Side-chain edits in a nanobody designed against ribose 5-phosphate isomerase

The starting design was a 126-residue nanobody (VHH), modelled with all three of its CDR loops against a largely helical surface of ribose 5-phosphate isomerase from Clostridium. Every structure and every statement about binding below came from computation, not experiment.

Target sequence: MNYFTNSKYENIIKLLCKYKGLSEYEIIKIMGDNECRYLLFLLLRKYNCIEIENLKKDFNINDYEGICNNIEEAEKKLLLNKKIRDMFFEAGEILDNIK

Starting nanobody: AVQLQASGGGFVQPGGSLRLSCAASGFTIIFQNMGWFRQAPGKEREFVSAISWKGGTTYYADSVKGRFTISRDNSKNTVYLQMNSLRAEDTATYYCARPLGAIAGLPVSESNVDVWGQGTQVTVSS

Predicted complex (target, then binder):
């Protein structure tokens, strides 16, 4: 049983939904909010949760080029945008402390 | 468990060469920026080199430019540091690192690293 594969991915999505007041049935809306989308890909990469089948199912991202483009865009924002950096490090702190 | 295992250190005379290896386990380096830091006794850990996940763009501290070369082999999940023209001041424990976020522009800060290897000792002495 690999709790981290299932629980960390799910915990990332739950956290982002909490930030934006989204229900578990509205997770696709993460892709429509640039701040949320950037945080999604940065956190998925950090916690080794990038899996094409999950991203196809939950976010309609159908190929590796789409994954790569989102990560690259998010990296630029992490570098250039203090709000994104602050949210990313705060999210990481929260996620690292989930039991 | 996420781990970085550095190896290839040793004792070498000035002007010599060493090649360090960093094997990653518990994650794939395919989407990860990777880098090297070093720490001499009594000093703070300092940035040495980094390599981006996409395109393989490389970055170096001024003190090692032209002498050190970072590379990656995604199929072996491994990062390398080729160190040539070694000097006494290169003596340090060398740490493989997984930096957070983008590494373009400025040297990667120690505070922006989320995974550290255990380190491998490089000693340059005549």
């Amino acid at each position: 049983m690999n709790y981290f594969t299932n629980s960390k991915y799910e915990n990332i999505i739950k956290l982002l939904c909490k930030y934006k007041g989204l229900s578990e049935y509205e997770i696709i809306k993460i892709m429509g909010d640039n701040e949320c989308r950037y945080l999604l890909f940065l956190l998925l990469r950090k916690y080794n949760c990038i899996e094409i089948e999950n991203l196809k199912k939950d976010f309609n991202i159908n190929d590796y080029e789409g994954i790569c483009n989102n990560i690259e865009e998010a990296e630029k924002k992490l570098l250039l945008n203090k709000k994104i950096r602050d949210m990313f490090f705060e999210a990481g702190e929260i996620l690292d402390n989930i039991k | 468990a996420v781990q970085l295992q550095a190896s290839g250190g040793g004792f070498v005379q000035p002007g010599g060469s060493l090649r360090l290896s960093c094997a990653a386990s518990g994650f794939t380096i395919i989407f990860q920026n990777m880098g090297w830091f070093r720490q001499a006794p009594g000093k703070e850990r300092e940035f040495v080199s980094a390599i981006s996940w996409k395109g393989g763009t490389t970055y170096y501290a001024d003190s090692v430019k032209g002498r050190f070369t970072i590379s990656r082999d995604n199929s072996k999940n491994t990062v390398y540091l080729q160190m040539n023209s070694l000097r006494a001041e290169d003596t340090a424990t060398y740490y493989c690192a997984r930096p957070l976020g983008a590494i373009a522009g400025l040297p990667v800060s120690e505070s922006n690293v989320d995974v550290w290897g255990q380190g491998t000792q490089v000693t340059v002495s005549s």

Residues were numbered sequentially along each chain, not by an antibody scheme. In CDR1, Phe31 lay in a mostly hydrophobic patch around target Tyr64, while Gln32 and Asn33 formed hydrogen bonds to the target's Arg45 backbone and to Glu75, respectively. Trp53 and Lys54 of CDR2 met the helix bearing target Glu72. From CDR3, Leu100 rested on target Phe88 and Phe89, and Asp114 paired with target Lys46. A script chose the edits, making each on the best design so far, here called the template.

The first variant changed phenylalanine 31 to lysine. The phenylalanine had contacted target Arg45, Ile50, Tyr64, Ile67 and Ile71, with a hydrogen bond from its backbone to Arg45. The edit was expected to reduce affinity greatly. No reliable binding pose emerged, probably because burying a charge among these mostly nonpolar side chains was costly.

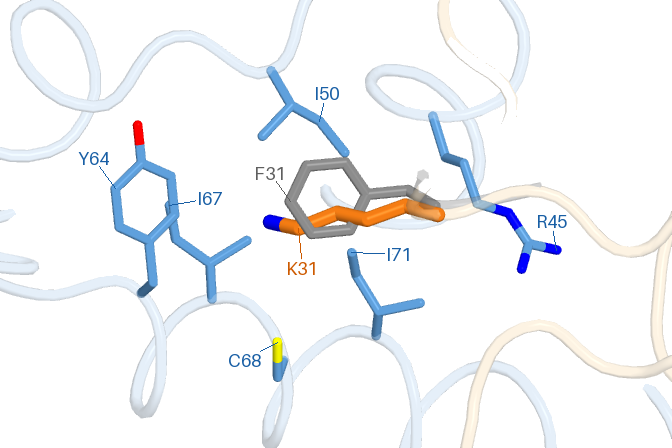
Phenylalanine 31 (gray) to lysine (orange), overlaid on the template's pose, with target Arg45, Ile50, Tyr64, Ile67, Cys68 and Ile71 in blue. Here and below, any dashes link polar atoms that lie close in one sampled model; the discussion ignores those that don't recur across predictions.

Editing phenylalanine 31 to glutamate replaced the same ring, in the same patch, with an acid. Predicted affinity fell steeply, and the nanobody could not be placed with confidence. Since neither charge was tolerated, even with target Arg45 nearby, the site appeared to need a nonpolar occupant.

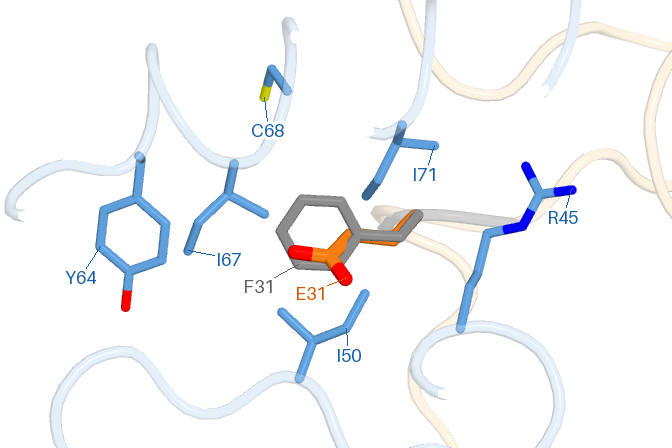
Phenylalanine 31 to glutamate, overlaid on the template's pose near target Arg45, Ile50, Tyr64, Ile67 and Ile71.

In CDR3, aspartate 114 to serine altered the residue that formed a salt bridge with target Lys46. A large reduction in affinity was expected. The pose became uncertain, suggesting that the charge pair, which a short neutral serine could not reproduce, helped to anchor the nanobody.

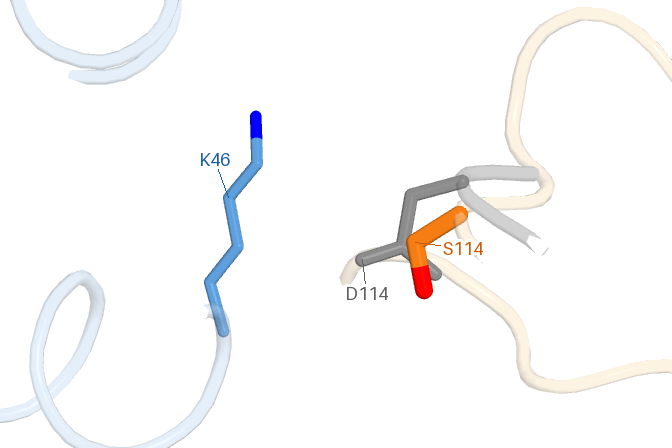
Aspartate 114 to serine, beside target Lys46.

The next edit, glycine 101 to asparagine, added a side chain where CDR3 only grazed target Arg45, Glu75 and Leu78. It was expected to reduce affinity sharply. With no dependable pose to inspect, the cause remained unclear, although a polar amide may have been poorly suited to the surroundings of Leu78.

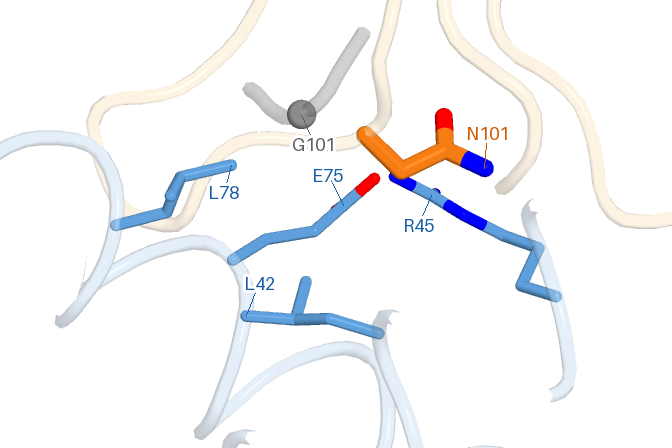
Glycine 101 to asparagine, overlaid on the template's pose near target Leu42, Arg45, Glu75 and Leu78.

Isoleucine 103 to leucine moved the branch point of a CDR3 side chain that had no consistent contact with the target. This edit was expected to enhance affinity, and the variant became the template. The leucine made no consistent contact either, so the contacts did not explain the gain; an effect on loop conformation was one possibility.

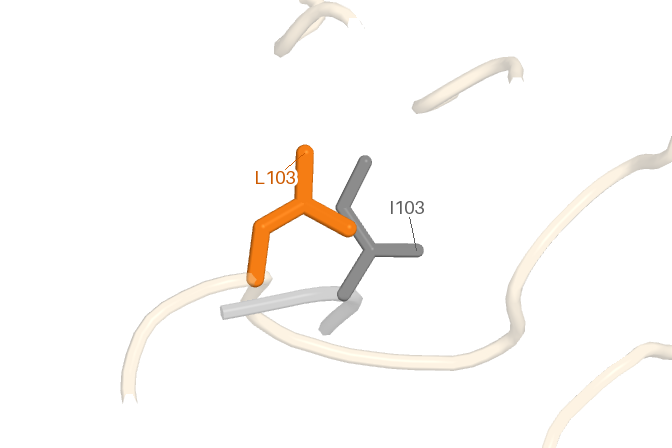
Isoleucine 103 to leucine, with no target residue near enough to be drawn.

In CDR2, tryptophan 53 to phenylalanine replaced a ring that lay against target Cys68, Ile71 and Glu72 and donated a hydrogen bond to Glu75. Predicted affinity rose, and the edit was carried forward. Phe53 lacked the hydrogen bond but contacted all of those residues. Elsewhere, binder Thr28 gained a backbone hydrogen bond to target Asn48, and binder Phe31 reached Cys68. The smaller ring may have let CDR1 and CDR2 settle more closely on the target.

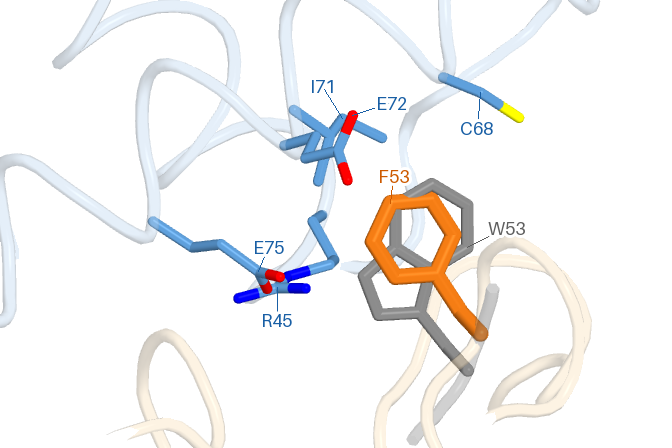
Tryptophan 53 to phenylalanine, with target Arg45, Cys68, Ile71, Glu72 and Glu75.

Phenylalanine 31 to tryptophan enlarged the ring seated among target Arg45, Ile50, Tyr64, Ile67, Cys68 and Ile71. Affinity was expected to stay about the same, and the template was retained. The tryptophan kept these contacts except that with Cys68, which binder Lys54 now touched while also forming a salt bridge with target Glu65. The patch seemed to accept a larger aromatic group without rewarding it.

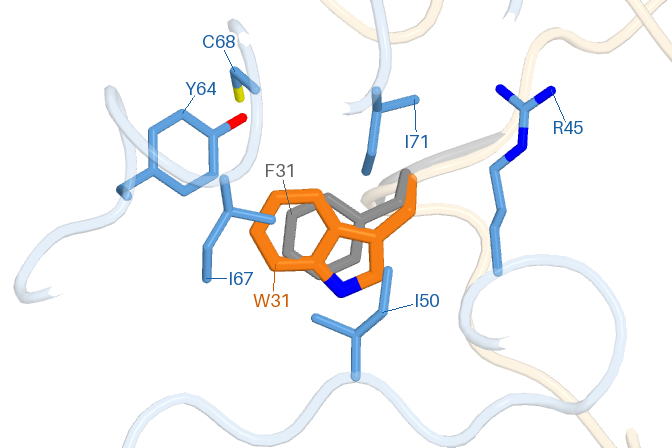
Phenylalanine 31 to tryptophan, among target Arg45, Ile50, Tyr64, Ile67, Cys68 and Ile71.

Another CDR1 variant changed threonine 28 to histidine, at the position whose backbone was hydrogen-bonded to target Asn48. The edit was expected to reduce affinity and was not kept. The histidine leaned against Asn48 without that bond, and this contact was probably a poor substitute.

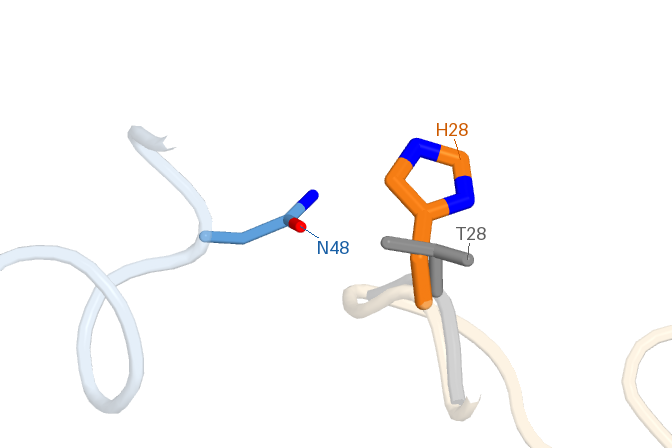
Threonine 28 to histidine, beside target Asn48.

Alanine 102 to lysine lengthened a CDR3 residue that touched target Glu75 and Lys76 and shared a backbone-to-backbone hydrogen bond with Glu75. Expected affinity dropped substantially. The lysine still touched Glu75 but lost both the hydrogen bond and the Lys76 contact, although binder Lys54 gained a contact with target Cys68. A long, positive side chain near Lys76 may have pushed the loop away from the helix.

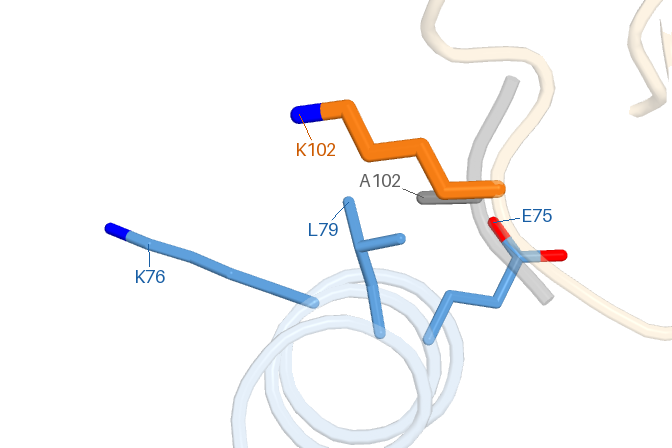
Alanine 102 to lysine, with target Glu75, Lys76 and Leu79.

Phenylalanine 27 to leucine exchanged a CDR1 ring resting on target Asn48 for an aliphatic group. Little change in affinity was predicted, so the template stood. The leucine maintained that contact, and binder Arg98 and Leu106 reached target Lys46 and Leu79, respectively. Binder Phe31, however, lost its packing and hydrogen bond with target Arg45. These shifts may have roughly cancelled.

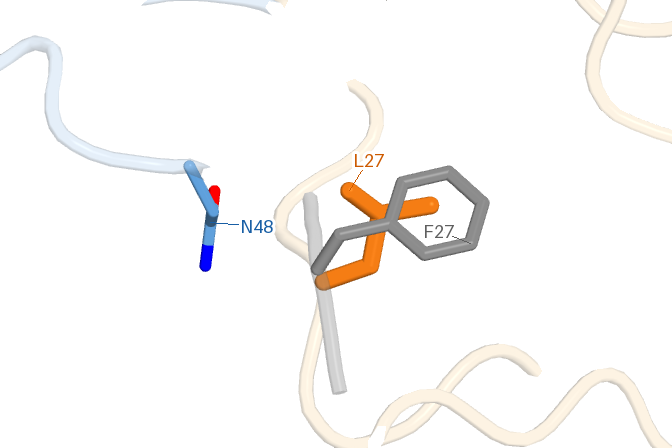
Phenylalanine 27 to leucine, beside target Asn48.

The following variant changed lysine 54 to asparagine. The lysine had formed a hydrogen bond to target Asn69 and lain along Glu72 in a salt bridge. This edit was expected to reduce affinity greatly. The asparagine made only a hydrogen bond to Glu72, and the neighbouring binder Phe53 lost contact with target Glu75. Both reach and positive charge probably mattered on this acidic stretch of helix.

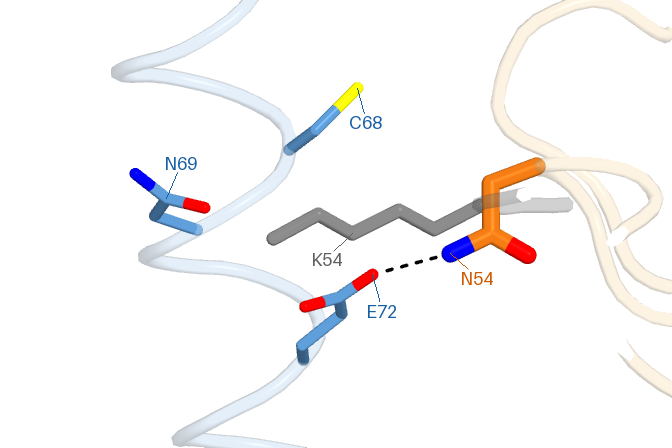
Lysine 54 to asparagine, with target Cys68, Asn69 and Glu72.

Glycine 101 to methionine placed a long, flexible, nonpolar side chain where the loop had just brushed target Arg45, Glu75 and Leu78. Predicted affinity was essentially unchanged, and the glycine stayed. The methionine contacted target Leu78 and Leu79, while binder Lys54 reached target Cys68 and binder Leu103 reached Leu79. Binder Ala102 no longer rested on Glu75. There was evidently room for a side chain, but the cost of ordering a flexible one may have offset the new packing.

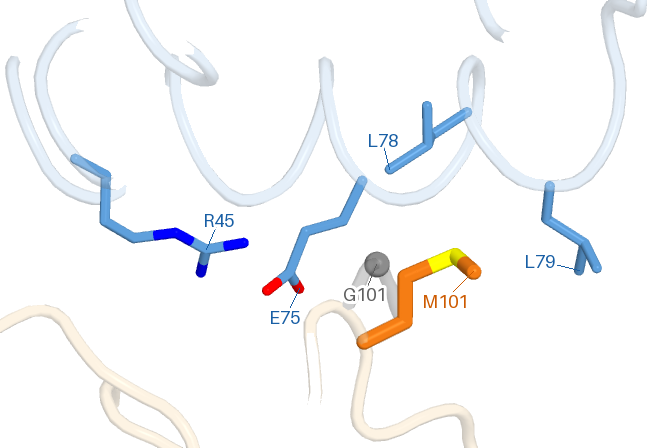
Glycine 101 to methionine, with target Arg45, Glu75, Leu78 and Leu79.

Glycine 101 to valine put a short, branched side chain at the same lightly engaged position. The edit was expected to enhance affinity and entered the template. The valine sat against target Leu78. Binder Lys54 shifted its packing from target Glu72 to Cys68 while keeping its salt bridge, and binder Ala102 lost its packing on target Glu75. Set beside asparagine and methionine, the result suggested a preference for a compact nonpolar group, which may also have stiffened the loop.

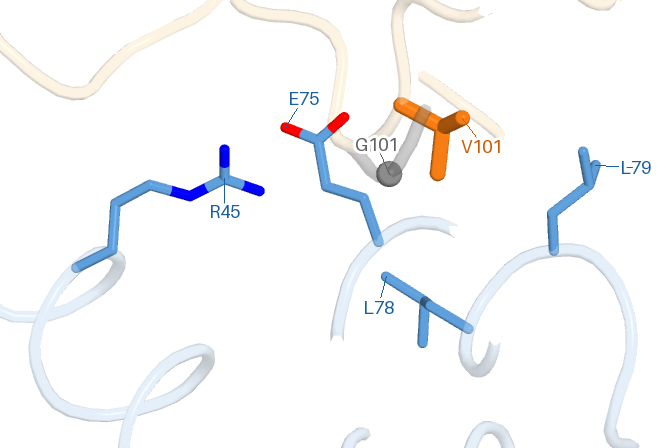
Glycine 101 to valine, with target Arg45, Glu75, Leu78 and Leu79.

Further along CDR3, leucine 106 to valine shortened a residue with no persistent target contact. No appreciable effect on affinity was expected, and the edit was set aside. The valine touched target Leu79, but this contact apparently added little.

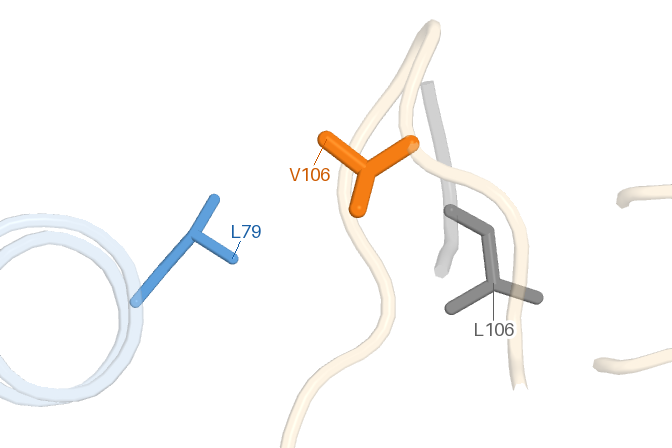
Leucine 106 to valine, beside target Leu79.

Lysine 54 to arginine preserved the charge of a residue that now contacted target Cys68, hydrogen-bonded to Asn69 and paired with Glu72. Expected affinity remained level, and the template kept its lysine. The arginine retained those interactions, adding packing on Asn69 and a salt bridge with target Glu65. Either long, positive side chain seemed sufficient, perhaps because an additional salt bridge at the surface had to compete with water.

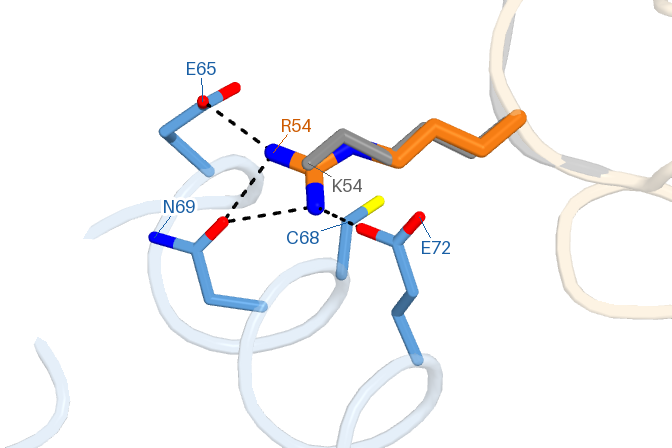
Lysine 54 to arginine, with target Glu65, Cys68, Asn69 and Glu72.

Proline 99 to leucine removed a backbone constraint at a CDR3 position that did not consistently touch the target. The variant roughly matched the template in predicted affinity and was not adopted. The leucine likewise found no lasting partner, and the proline's rigidity appeared dispensable.

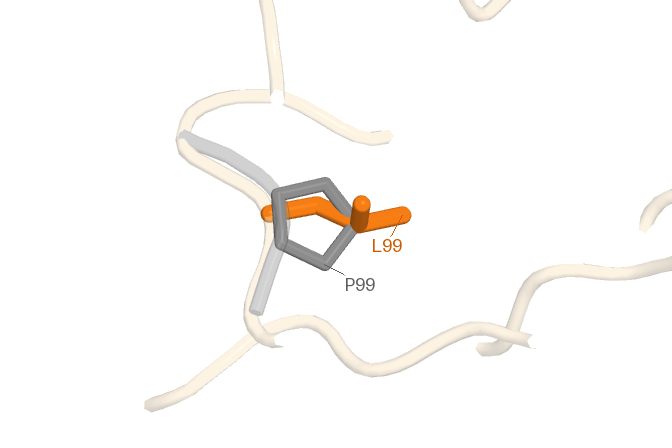
Proline 99 to leucine, with no target residue near enough to be drawn.

Phenylalanine 31 to alanine removed the ring from among target Arg45, Ile50, Tyr64, Ile67, Cys68 and Ile71. This was expected to reduce affinity. Only the Arg45 contact survived, so lost hydrophobic packing was the likely cause. The penalty was milder than those of lysine and glutamate on the starting design, hinting that vacating the patch cost less than placing a charge in it.

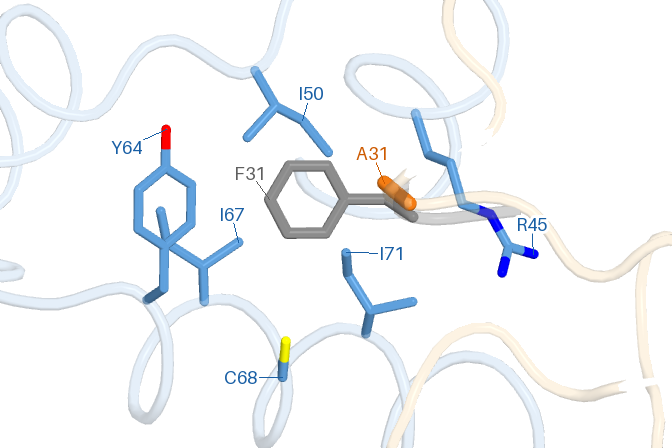
Phenylalanine 31 to alanine, with target Arg45, Ile50, Tyr64, Ile67, Cys68 and Ile71.

Asparagine 33 to tyrosine replaced the small CDR1 amide that was hydrogen-bonded to target Glu75. A large loss of affinity was predicted. No trustworthy pose was obtained; the ring was probably too long to put its hydroxyl where the amide had been.

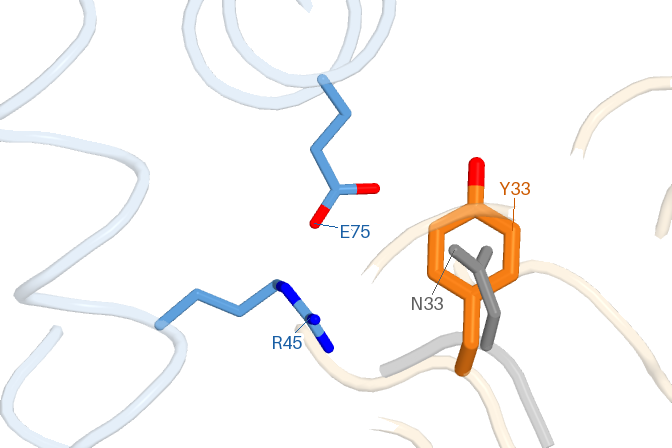
Asparagine 33 to tyrosine, with target Arg45 and Glu75.

Asparagine 33 to tryptophan substituted an indole for the same partner of target Glu75. It too was expected to reduce affinity greatly. The tryptophan only skimmed target Arg45 and Glu75, and the hydrogen bond disappeared. Binder Phe53 gained a backbone hydrogen bond to target Tyr64 and binder Leu103 touched target Leu79, but these did not compensate. Both aromatic edits pointed to a site suited to a small polar residue.

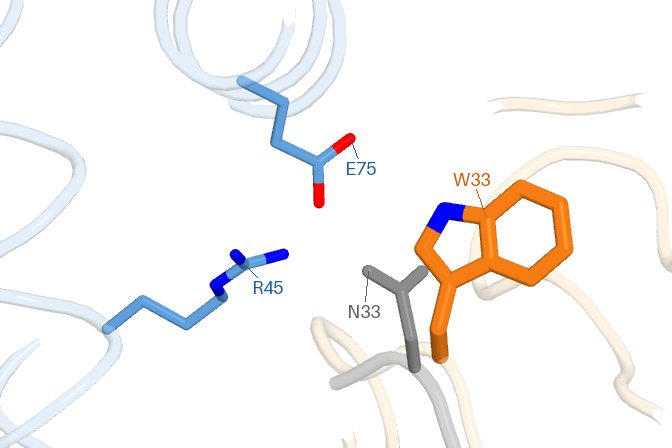
Asparagine 33 to tryptophan, with target Arg45 and Glu75.

The best design overall therefore carried three edits: isoleucine 103 to leucine, tryptophan 53 to phenylalanine and glycine 101 to valine. Together they were expected to enhance affinity greatly over the starting design. Its interface was predicted with confidence, and in it binder Leu103 rested against target Lys76.

Final nanobody: AVQLQASGGGFVQPGGSLRLSCAASGFTIIFQNMGWFRQAPGKEREFVSAISFKGGTTYYADSVKGRFTISRDNSKNTVYLQMNSLRAEDTATYYCARPLVALAGLPVSESNVDVWGQGTQVTVSS

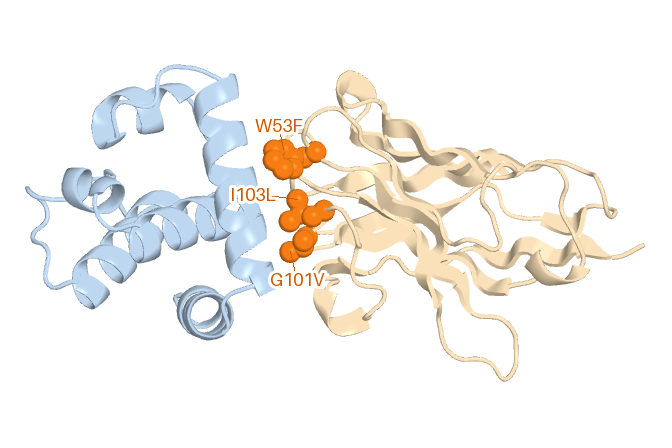
The whole final complex, with the target in pale blue, the nanobody in pale orange and the side chains of Phe53, Val101 and Leu103 as orange spheres.

Taken together, the predictions favored a binder that covered this target's nonpolar patches and matched the charges around them. Binder position 31 called for an aromatic ring against target Ile50, Tyr64, Ile67 and Ile71. Phenylalanine was preferred to tryptophan at position 53, a compact hydrophobic residue suited position 101 beside target Leu78, and leucine was preferred to isoleucine at 103. Binder Gln32 and Leu100 contacted the target in both the starting and final designs, but were never varied.

Among polar interactions, the predictions favored a small hydrogen-bonding residue at binder position 33 for target Glu75, lysine or arginine at 54 for target Glu72, and aspartate at 114 for target Lys46. Threonine was better retained at 28, where the backbone met target Asn48. They disfavored a charge or the loss of the ring at binder position 31, bulky aromatics at 33, asparagine at 101, lysine at 102, and short neutral replacements for the salt-bridging residues at 54 and 114.